Designing a nanobody against a DUF2283 protein

A surface that mixes charged, polar and oily side chains poses a chemical problem: whatever covers it must displace water and offer each group something in return. The site considered here, on a DUF2283 domain-containing protein from Actinomycetes, spreads such a mixture across strands, loops and a short stretch of helix. Every structure and outcome below is a prediction, with no measured affinity behind it.

The target sequence is: MQISYDAPADAAYIRLGGPLTPGQASQQLHSIQTPGGRGEITLDFDDAGHLLGVEVLSASAVLSPEVLAAATALD

The starting nanobody is: EVQLLESGGGEVQPGGSLRLSCAASGFTSPPKYMSWYRQAPGKQREWVSTIGLAGVAFYAESVKGRFTISRDNAKNTLYLQMSSLRAEDTAVYYCATINSGYDGDPSEITYDYWGQGTLVTVKP

Folding the sequences together gives this model.
């Protein structure tokens, strides 16, 4: 399980397995508001309905500083 | 004030490759979703690919394995790497964005902004 963070977008991705292959994600539950409307969560699934990962928007408002500091920066 | 400016189109032989770019300007924050669409002469506009703010990409079945969408959120630029091009890929390719909240199927999203398009011609 790995966390990556894109600071320009303030978006994080929590990946349950290895890097996603093109087209592996095919279904989403999107626009899930976090408590207080501070950010958004999206769940990504494959064709079989298996959870692949979690997108966190406005990640600096949703994830603790300790979690963000441990995340891998995106290039 | 918002502008989407596509580039990179041109003529290519079957089996060739092209890389399209879409420079987005005028946004106060990176758009939540960015997409490529295409429209061939005499046909309806067709969804090609979508990428979210966290980098997760979705593809139409007709382009899976041949096209790769990506985005650079620092530059607010969308890319489409096209390979193994076929005559059927000939179309005007459009960049589109959604800035906030959509509800429903990705194929039924109403996009906030559209570019003017860039022509890709794959020779017969």
């Amino acid at each position: 399980m790995q966390i990556s963070y894109d600071a320009p977008a303030d978006a994080a991705y929590i990946r349950l397995g290895g890097p996603l292959t093109p087209g592996q994600a095919s279904q989403q539950l999107h626009s899930i508001q976090t408590p207080g409307g501070r950010g958004e969560i999206t769940l990504d699934f494959d064709d079989a309905g298996h959870l692949l990962g979690v997108e966190v928007l406005s990640a600096s408002a949703v994830l603790s500083p300790e979690v963000l500091a441990a995340a891998t920066a995106l290039d | 004030e918002v502008q989407l400016l596509e580039s990179g189109g041109g003529e290519v032989q079957p089996g060739g490759s092209l890389r399209l770019s879409c420079a987005a300007s005028g946004f106060t924050s990176p758009p939540k979703y960015m997409s490529w669409y295409r429209q061939a002469p005499g046909k309806q506009r067709e969804w090609v690919s979508t990428i979210g703010l966290a980098g997760v990409a979705f593809y139409a079945e007709s382009v899976k394995g041949r096209f790769t969408i990506s985005r650079d959120n620092a530059k607010n630029t969308l890319y489409l790497q096209m390979s193994s091009l076929r005559a059927e890929d000939t179309a005007v390719y459009y960049c589109a964005t959604i800035n906030s909240g959509y509800d429903g199927d990705p194929s039924e999203i109403t996009y906030d902004y559209w570019g003017q398009g860039t022509l890709v011609t794959v020779k017969p």

Residues are numbered sequentially along each chain, not by an antibody scheme. At the start, the binder's CDR2 loop lays Leu53, Ala54, Val56, Phe58 and Tyr59 across the site, while Lys32 in CDR1 forms a salt bridge with target Glu40 and CDR3 meets target His30. Each step applies one or two swaps to the best design so far, the incumbent, and is judged against it.

What happens when the binder takes Leu53 to Met and Tyr59 to Asn, both in CDR2? The pair ranks lower and is dropped. Leu53 rests against target Ala9 and Leu57, and Tyr59 against target Pro22 and Gly23, but the variant cannot be placed reliably. Flexible methionine may fit that nonpolar patch less well, though this step cannot separate the swaps.

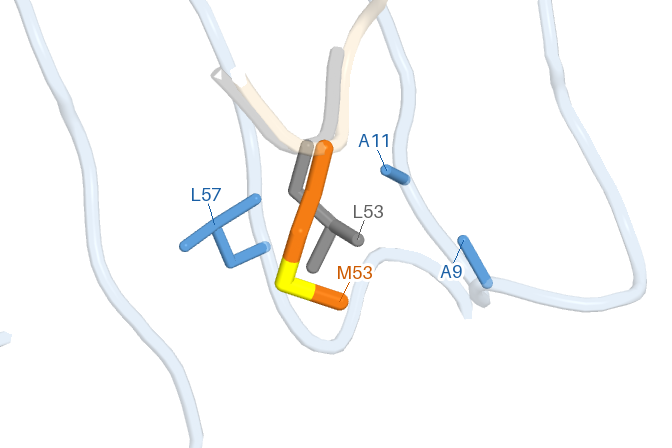
Leu53 to Met is shown near target Ala9, Ala11 and Leu57, with the old side chain gray, the new one orange and target residues blue. These views use one predicted model apiece and draw its polar contacts as dashes; only those that persist from model to model count as bonds in the text.

How does Phe58 to His fare in the same loop? It is predicted to weaken binding, so the starting design stays. The phenyl ring lies against target Ala25, Ser26 and Gln28. No dependable pose emerges with histidine, whose smaller, more polar ring probably covers that stretch less well.

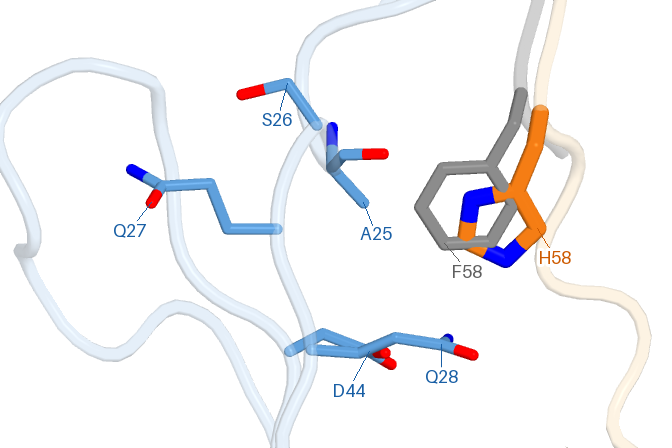
Phe58 to His appears with target Ala25, Ser26, Gln27, Gln28 and Asp44.

What about Pro30 to Leu in CDR1 together with Gly52 to Arg in CDR2? This design ranks higher, and both swaps carry forward. Gly52 has no lasting contact, whereas Arg52 forms salt bridges with target Asp44 and Glu55. Leu30 settles against target Ala9, which proline only grazes.

Nearby, binder Leu53 gains contact with target Ala11, and binder Ala54 gains a backbone hydrogen bond to target Glu55. In exchange, binder Tyr33 loses its hydrogen bond to target Gln28, and binder Val56 leaves the two acids. Giving those acids a positive partner is the likeliest benefit, although the swaps arrive together.

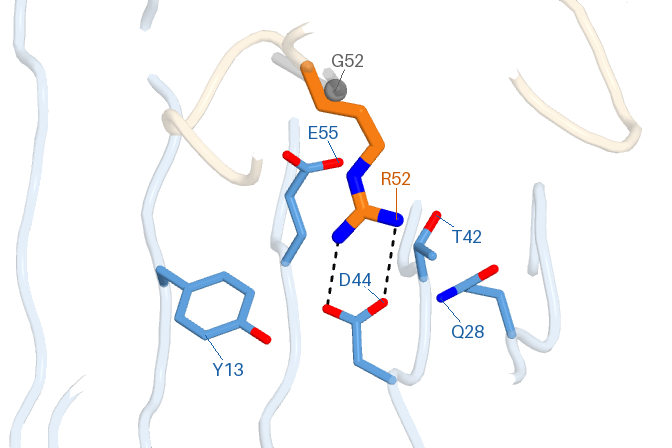
Gly52 to Arg is drawn among target Tyr13, Gln28, Thr42, Asp44 and Glu55.

Where do Leu53 to Lys and Val56 to Gln take the design? It ranks far lower, and the incumbent holds. Leu53 covers target Ala9, Ala11 and Leu57, while Val56 meets target Tyr13 and Leu20. The variant's placement is uncertain, but burying charged or polar groups against these largely nonpolar partners would plausibly strip away their water for little return.

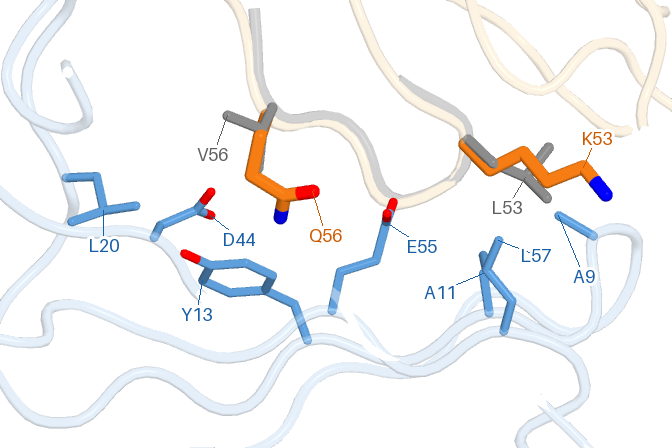
Leu53 to Lys and Val56 to Gln are shown with target residues including Ala9, Ala11, Tyr13, Leu20 and Leu57.

What if Tyr59 to Asn returns, this time with Ile109 to Thr in CDR3? The combination ranks better and becomes the incumbent. Tyr59 has no steady contact by now, and Asn59 only brushes target Pro22, while position 109 has no regular partner before or after. Elsewhere, binder Ala57 gains a hydrogen bond with target Gly23, backbone to backbone, and binder Ala54 meets target Tyr13. CDR2 may be settling differently, but neither swap can claim that alone.

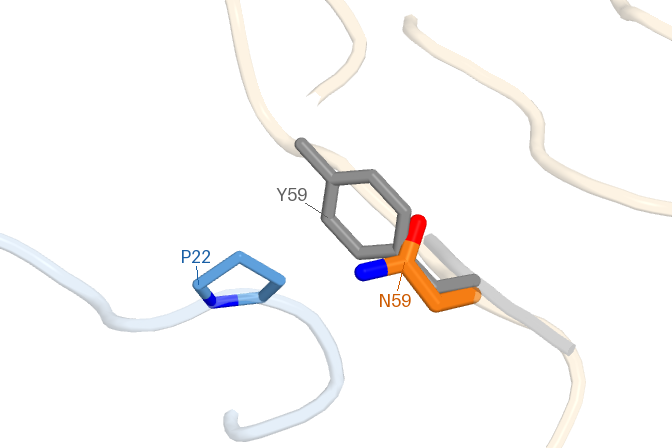
Tyr59 to Asn is shown beside target Pro22.

How does this incumbent respond to Phe58 to His with Ser100 to Arg in CDR3? The swaps are predicted to weaken binding greatly, and neither is kept. Phe58 lies against target Gln28, whereas His58 lies against target Ala25. Neither residue at position 100 holds a target contact, so suspicion falls on histidine, given its earlier showing.

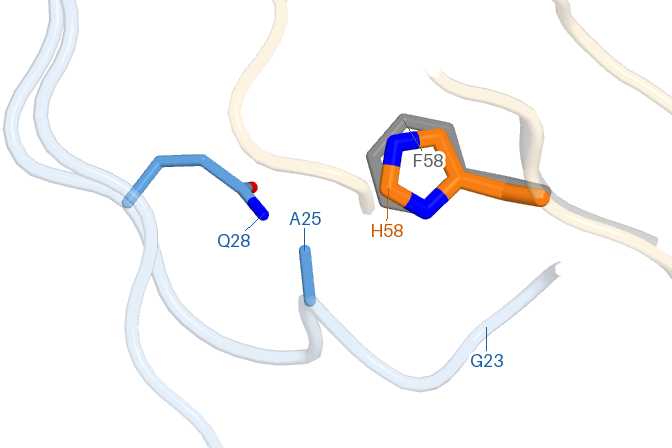
Phe58 to His is drawn near target Gly23, Ala25 and Gln28.

What follows from Leu30 to Ile and Val56 to Lys? The design ranks far worse and is set aside. Leu30 touches target Ala9 and Val56 touches target Tyr13, and no trustworthy arrangement replaces these contacts. A long, charged side chain may suit valine's place poorly even with acids nearby, though isoleucine's branching could also matter.

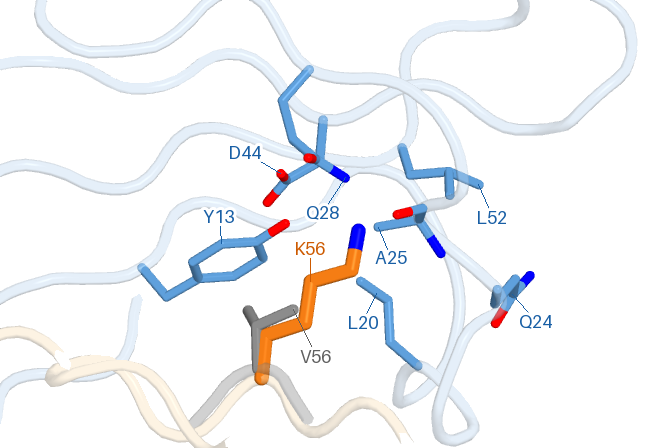
Val56 to Lys, with the variant laid onto the earlier design's pose, is shown near target residues including Tyr13, Leu20 and Asp44.

What comes of Lys32 to Arg in CDR1 and Ala54 to Asn in CDR2? Together they rank far lower, leaving the incumbent in place. Lys32 pairs with target Glu40 and leans on target Leu57, while Ala54 sits against target Tyr13 and Glu55. The new contacts cannot be read with confidence. Arginine keeps the charge, so its shape or asparagine's polarity may be responsible.

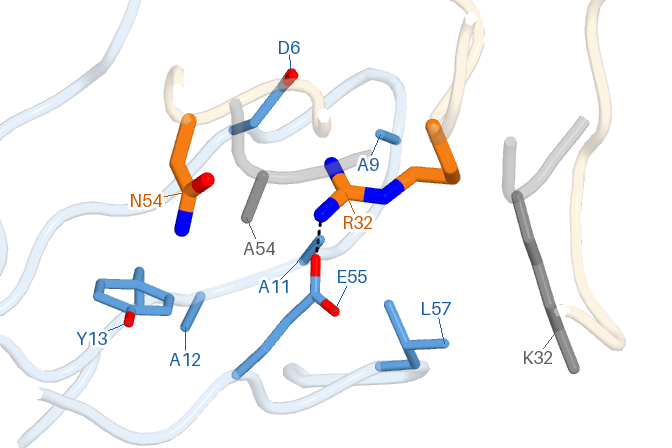
Lys32 to Arg and Ala54 to Asn appear with target residues including Asp6, Tyr13, Glu55 and Leu57.

And Phe58 to His by itself, on the present incumbent? It ranks far worse and is discarded. Phenylalanine's contact with target Gln28 gives way to a complex with no clear pose. Histidine is therefore enough to cause a large predicted loss without any change at binder position 100.

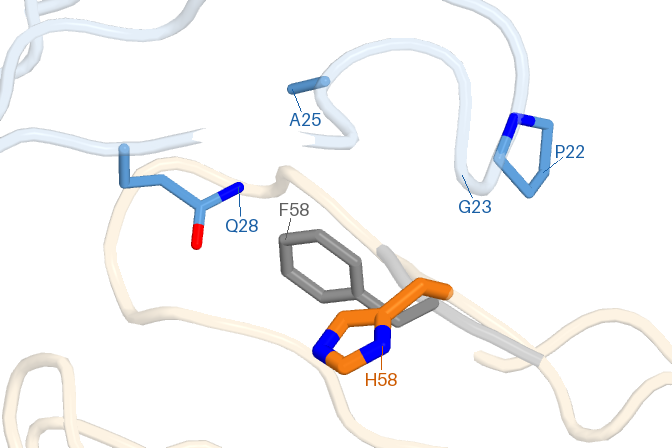
Phe58 to His, with the variant laid onto the earlier design's pose, is shown with target Pro22, Gly23, Ala25 and Gln28.

What does Ala54 to Met do on its own? The ranking hardly moves, and alanine stays. Methionine keeps the contacts with target Tyr13 and Glu55, including the backbone hydrogen bond, and also reaches target Ser4, Tyr5, Asp6, Ala11 and Ala12. There is evidently room here, but the cost of ordering a flexible side chain may cancel the extra packing.

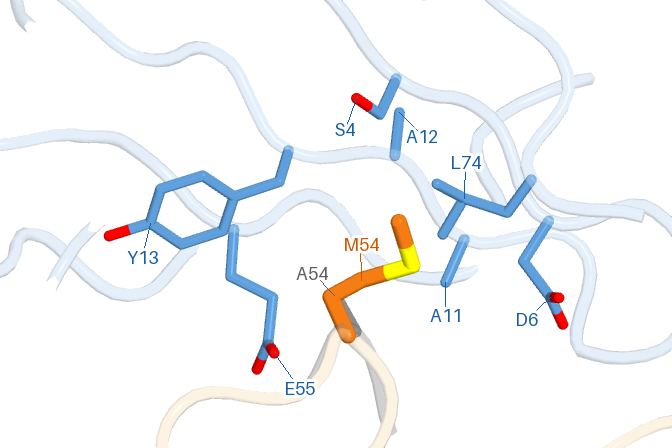
Ala54 to Met is drawn with target residues including Ser4, Asp6, Ala11, Ala12, Tyr13 and Glu55.

How do Leu53 to Tyr and Phe58 to Asp compare with the incumbent? They rank far lower and are not kept. Leu53 fits against target Ala9, Ala11 and Leu57, and Phe58 against target Gln28, but the variant finds no convincing position. Tyrosine may crowd the first patch, while aspartate replaces a broad ring with a small charge at the second.

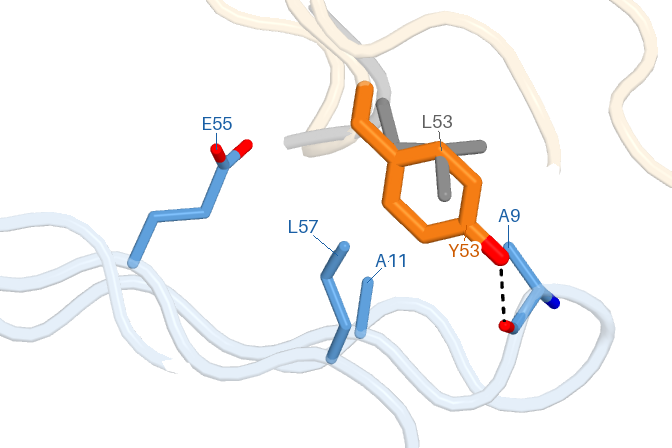
Leu53 to Tyr is shown beside target Ala9, Ala11, Glu55 and Leu57.

What is the effect of Arg52 to Tyr? This single swap is predicted to weaken binding sharply, so arginine remains. Arg52 bridges target Asp44 and Glu55, and with tyrosine the binder's placement becomes uncertain. Since tyrosine is large but neutral, the result suggests that filling the space is not enough and the positive charge matters.

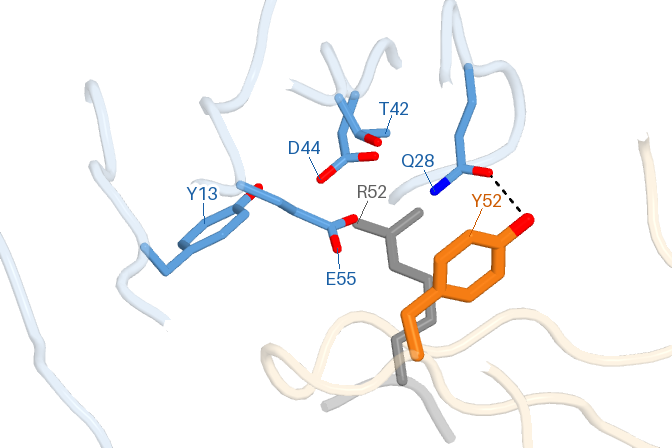
Arg52 to Tyr appears among target Tyr13, Gln28, Thr42, Asp44 and Glu55.

What if the swaps are Leu53 to Val and Phe58 to Tyr? The design ranks about level with the incumbent, which is retained. Valine only skims the nonpolar patch that leucine covers. Where phenylalanine rests on target Gln28, tyrosine hydrogen-bonds to it and to the backbone of target Ala25. A loss at one position may offset a gain at the other, or both swaps may be nearly neutral.

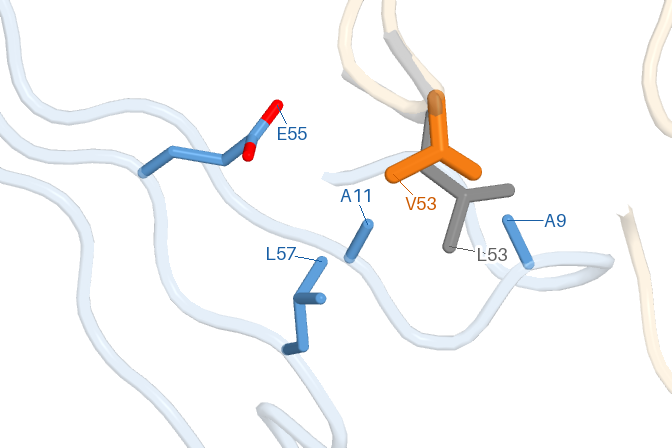
Leu53 to Val is drawn with target Ala9, Ala11, Glu55 and Leu57.

How does CDR2 take Arg52 to Glu with Asn59 to Asp? The result ranks far worse and is rejected. Arg52 pairs with target Asp44 and Glu55, while Asn59 hardly reaches target Pro22. No reliable pose is available, but repulsion between the new Glu52 and the target's acids is a reasonable inference, with the share of binder Asp59 unknown.

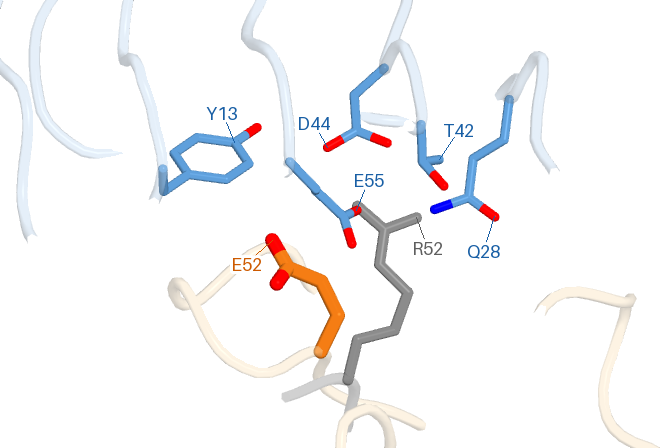
Arg52 to Glu is shown with target Tyr13, Gln28, Thr42, Asp44 and Glu55.

Over in CDR3, what does Asp105 to Pro bring? Predicted binding is essentially unchanged, and the swap is not adopted. Aspartate has no stable target contact and proline just grazes target His30, so this position seems to contribute little directly.

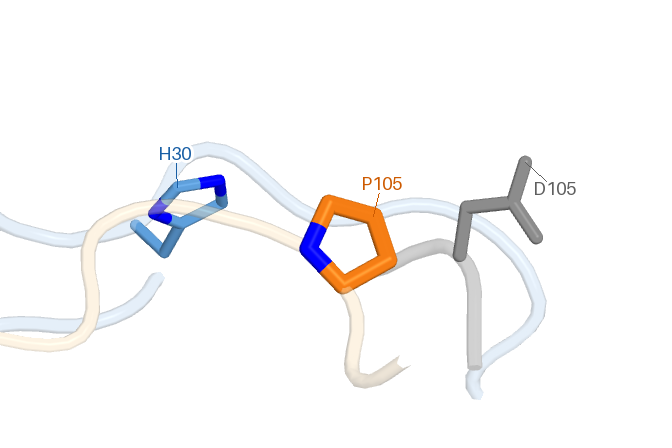
Asp105 to Pro is shown near target His30.

What about Ile98 to Thr, also in CDR3? It is predicted to strengthen binding and joins the incumbent. Neither side chain keeps a contact with the target, so direct contacts do not explain the gain. Binder Gly104 does acquire a backbone hydrogen bond to target Gln28, and binder Phe58 now meets target Gly23, which hints at an indirect effect on how the loops sit.

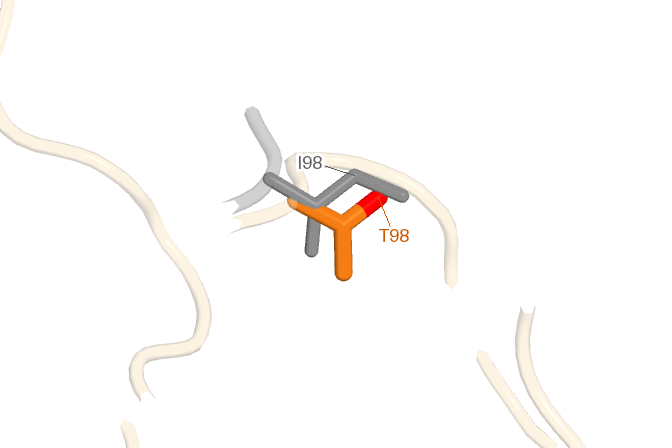
Ile98 to Thr is shown with no target residue close enough to draw.

Where do Ala54 to Glu in CDR2 and Gly101 to Glu in CDR3 leave the design? It ranks far lower, and both are dropped. Ala54 lies against target Tyr13 and Glu55, while Gly101 has only a glancing contact with target His30. The variant's pose is unresolved. An acid at position 54 could be repelled by target Glu55, although losing glycine's flexibility may also hurt.

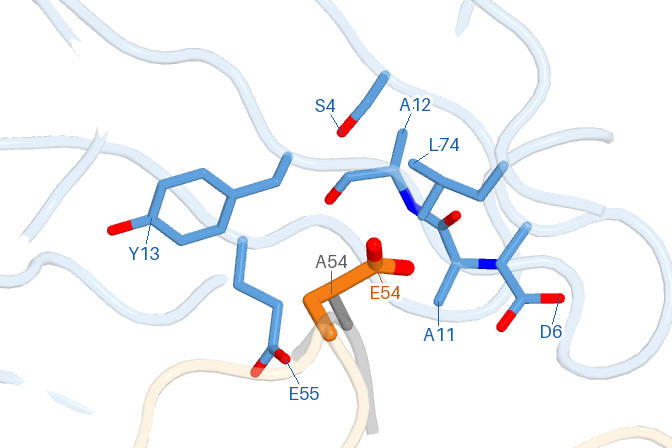
Ala54 to Glu appears with target residues including Ser4, Asp6, Tyr13 and Glu55.

How do Leu30 to Phe in CDR1 and Tyr102 to Leu in CDR3 fare? They rank about the same, so the incumbent stands. Phe30 keeps the contact with target Ala9 and adds target Pro8. Leu102 preserves the backbone hydrogen bond to target His30, which apparently needs no tyrosine ring. However, binder Phe58 loses target Gly23 and binder Gly104 loses its bond to target Gln28, perhaps balancing the added packing.

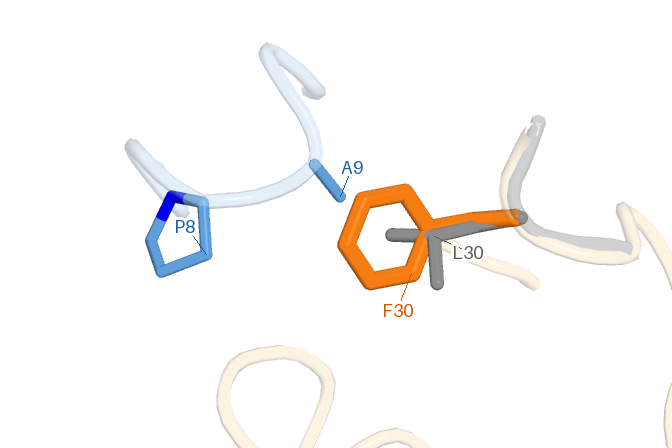
Leu30 to Phe is drawn beside target Pro8 and Ala9.

The best design overall carries Pro30 to Leu, Gly52 to Arg, Tyr59 to Asn, Ile98 to Thr and Ile109 to Thr. It ranks far higher than the start, and its interface is predicted with moderate confidence.

Its sequence is: EVQLLESGGGEVQPGGSLRLSCAASGFTSLPKYMSWYRQAPGKQREWVSTIRLAGVAFNAESVKGRFTISRDNAKNTLYLQMSSLRAEDTAVYYCATTNSGYDGDPSETTYDYWGQGTLVTVKP

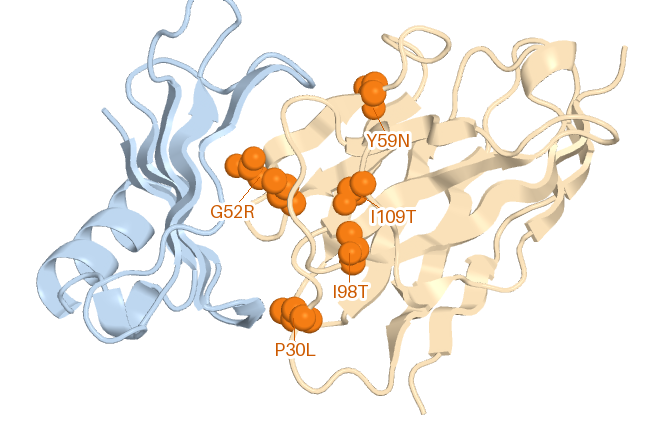
The whole final complex is shown with the target pale blue, the binder pale orange and the side chains that differ from the start as orange spheres.

Against this target, the predictions favor an interface centred on CDR2, with arginine at binder position 52 facing target Asp44 and Glu55, supported by binder Lys32 opposite target Glu40. Around those charges they favor nonpolar side chains: leucine at 53 for target Ala9, Ala11 and Leu57, valine at 56 for target Tyr13, and leucine or perhaps phenylalanine at 30 for target Ala9. Alanine is enough at 54, although methionine fits. Position 58 prefers phenylalanine, with tyrosine a possible alternative seen only alongside another swap.

The favored design also makes backbone hydrogen bonds from binder positions 54, 57, 102 and 104, and carries threonine at 98, away from direct contact. The clearest things to avoid are histidine at 58 and the loss of arginine at 52. On the less certain evidence of paired swaps, the predictions also disfavor charged or strongly polar side chains at 53, 54, 56 and 58, including an acid placed beside the target's own.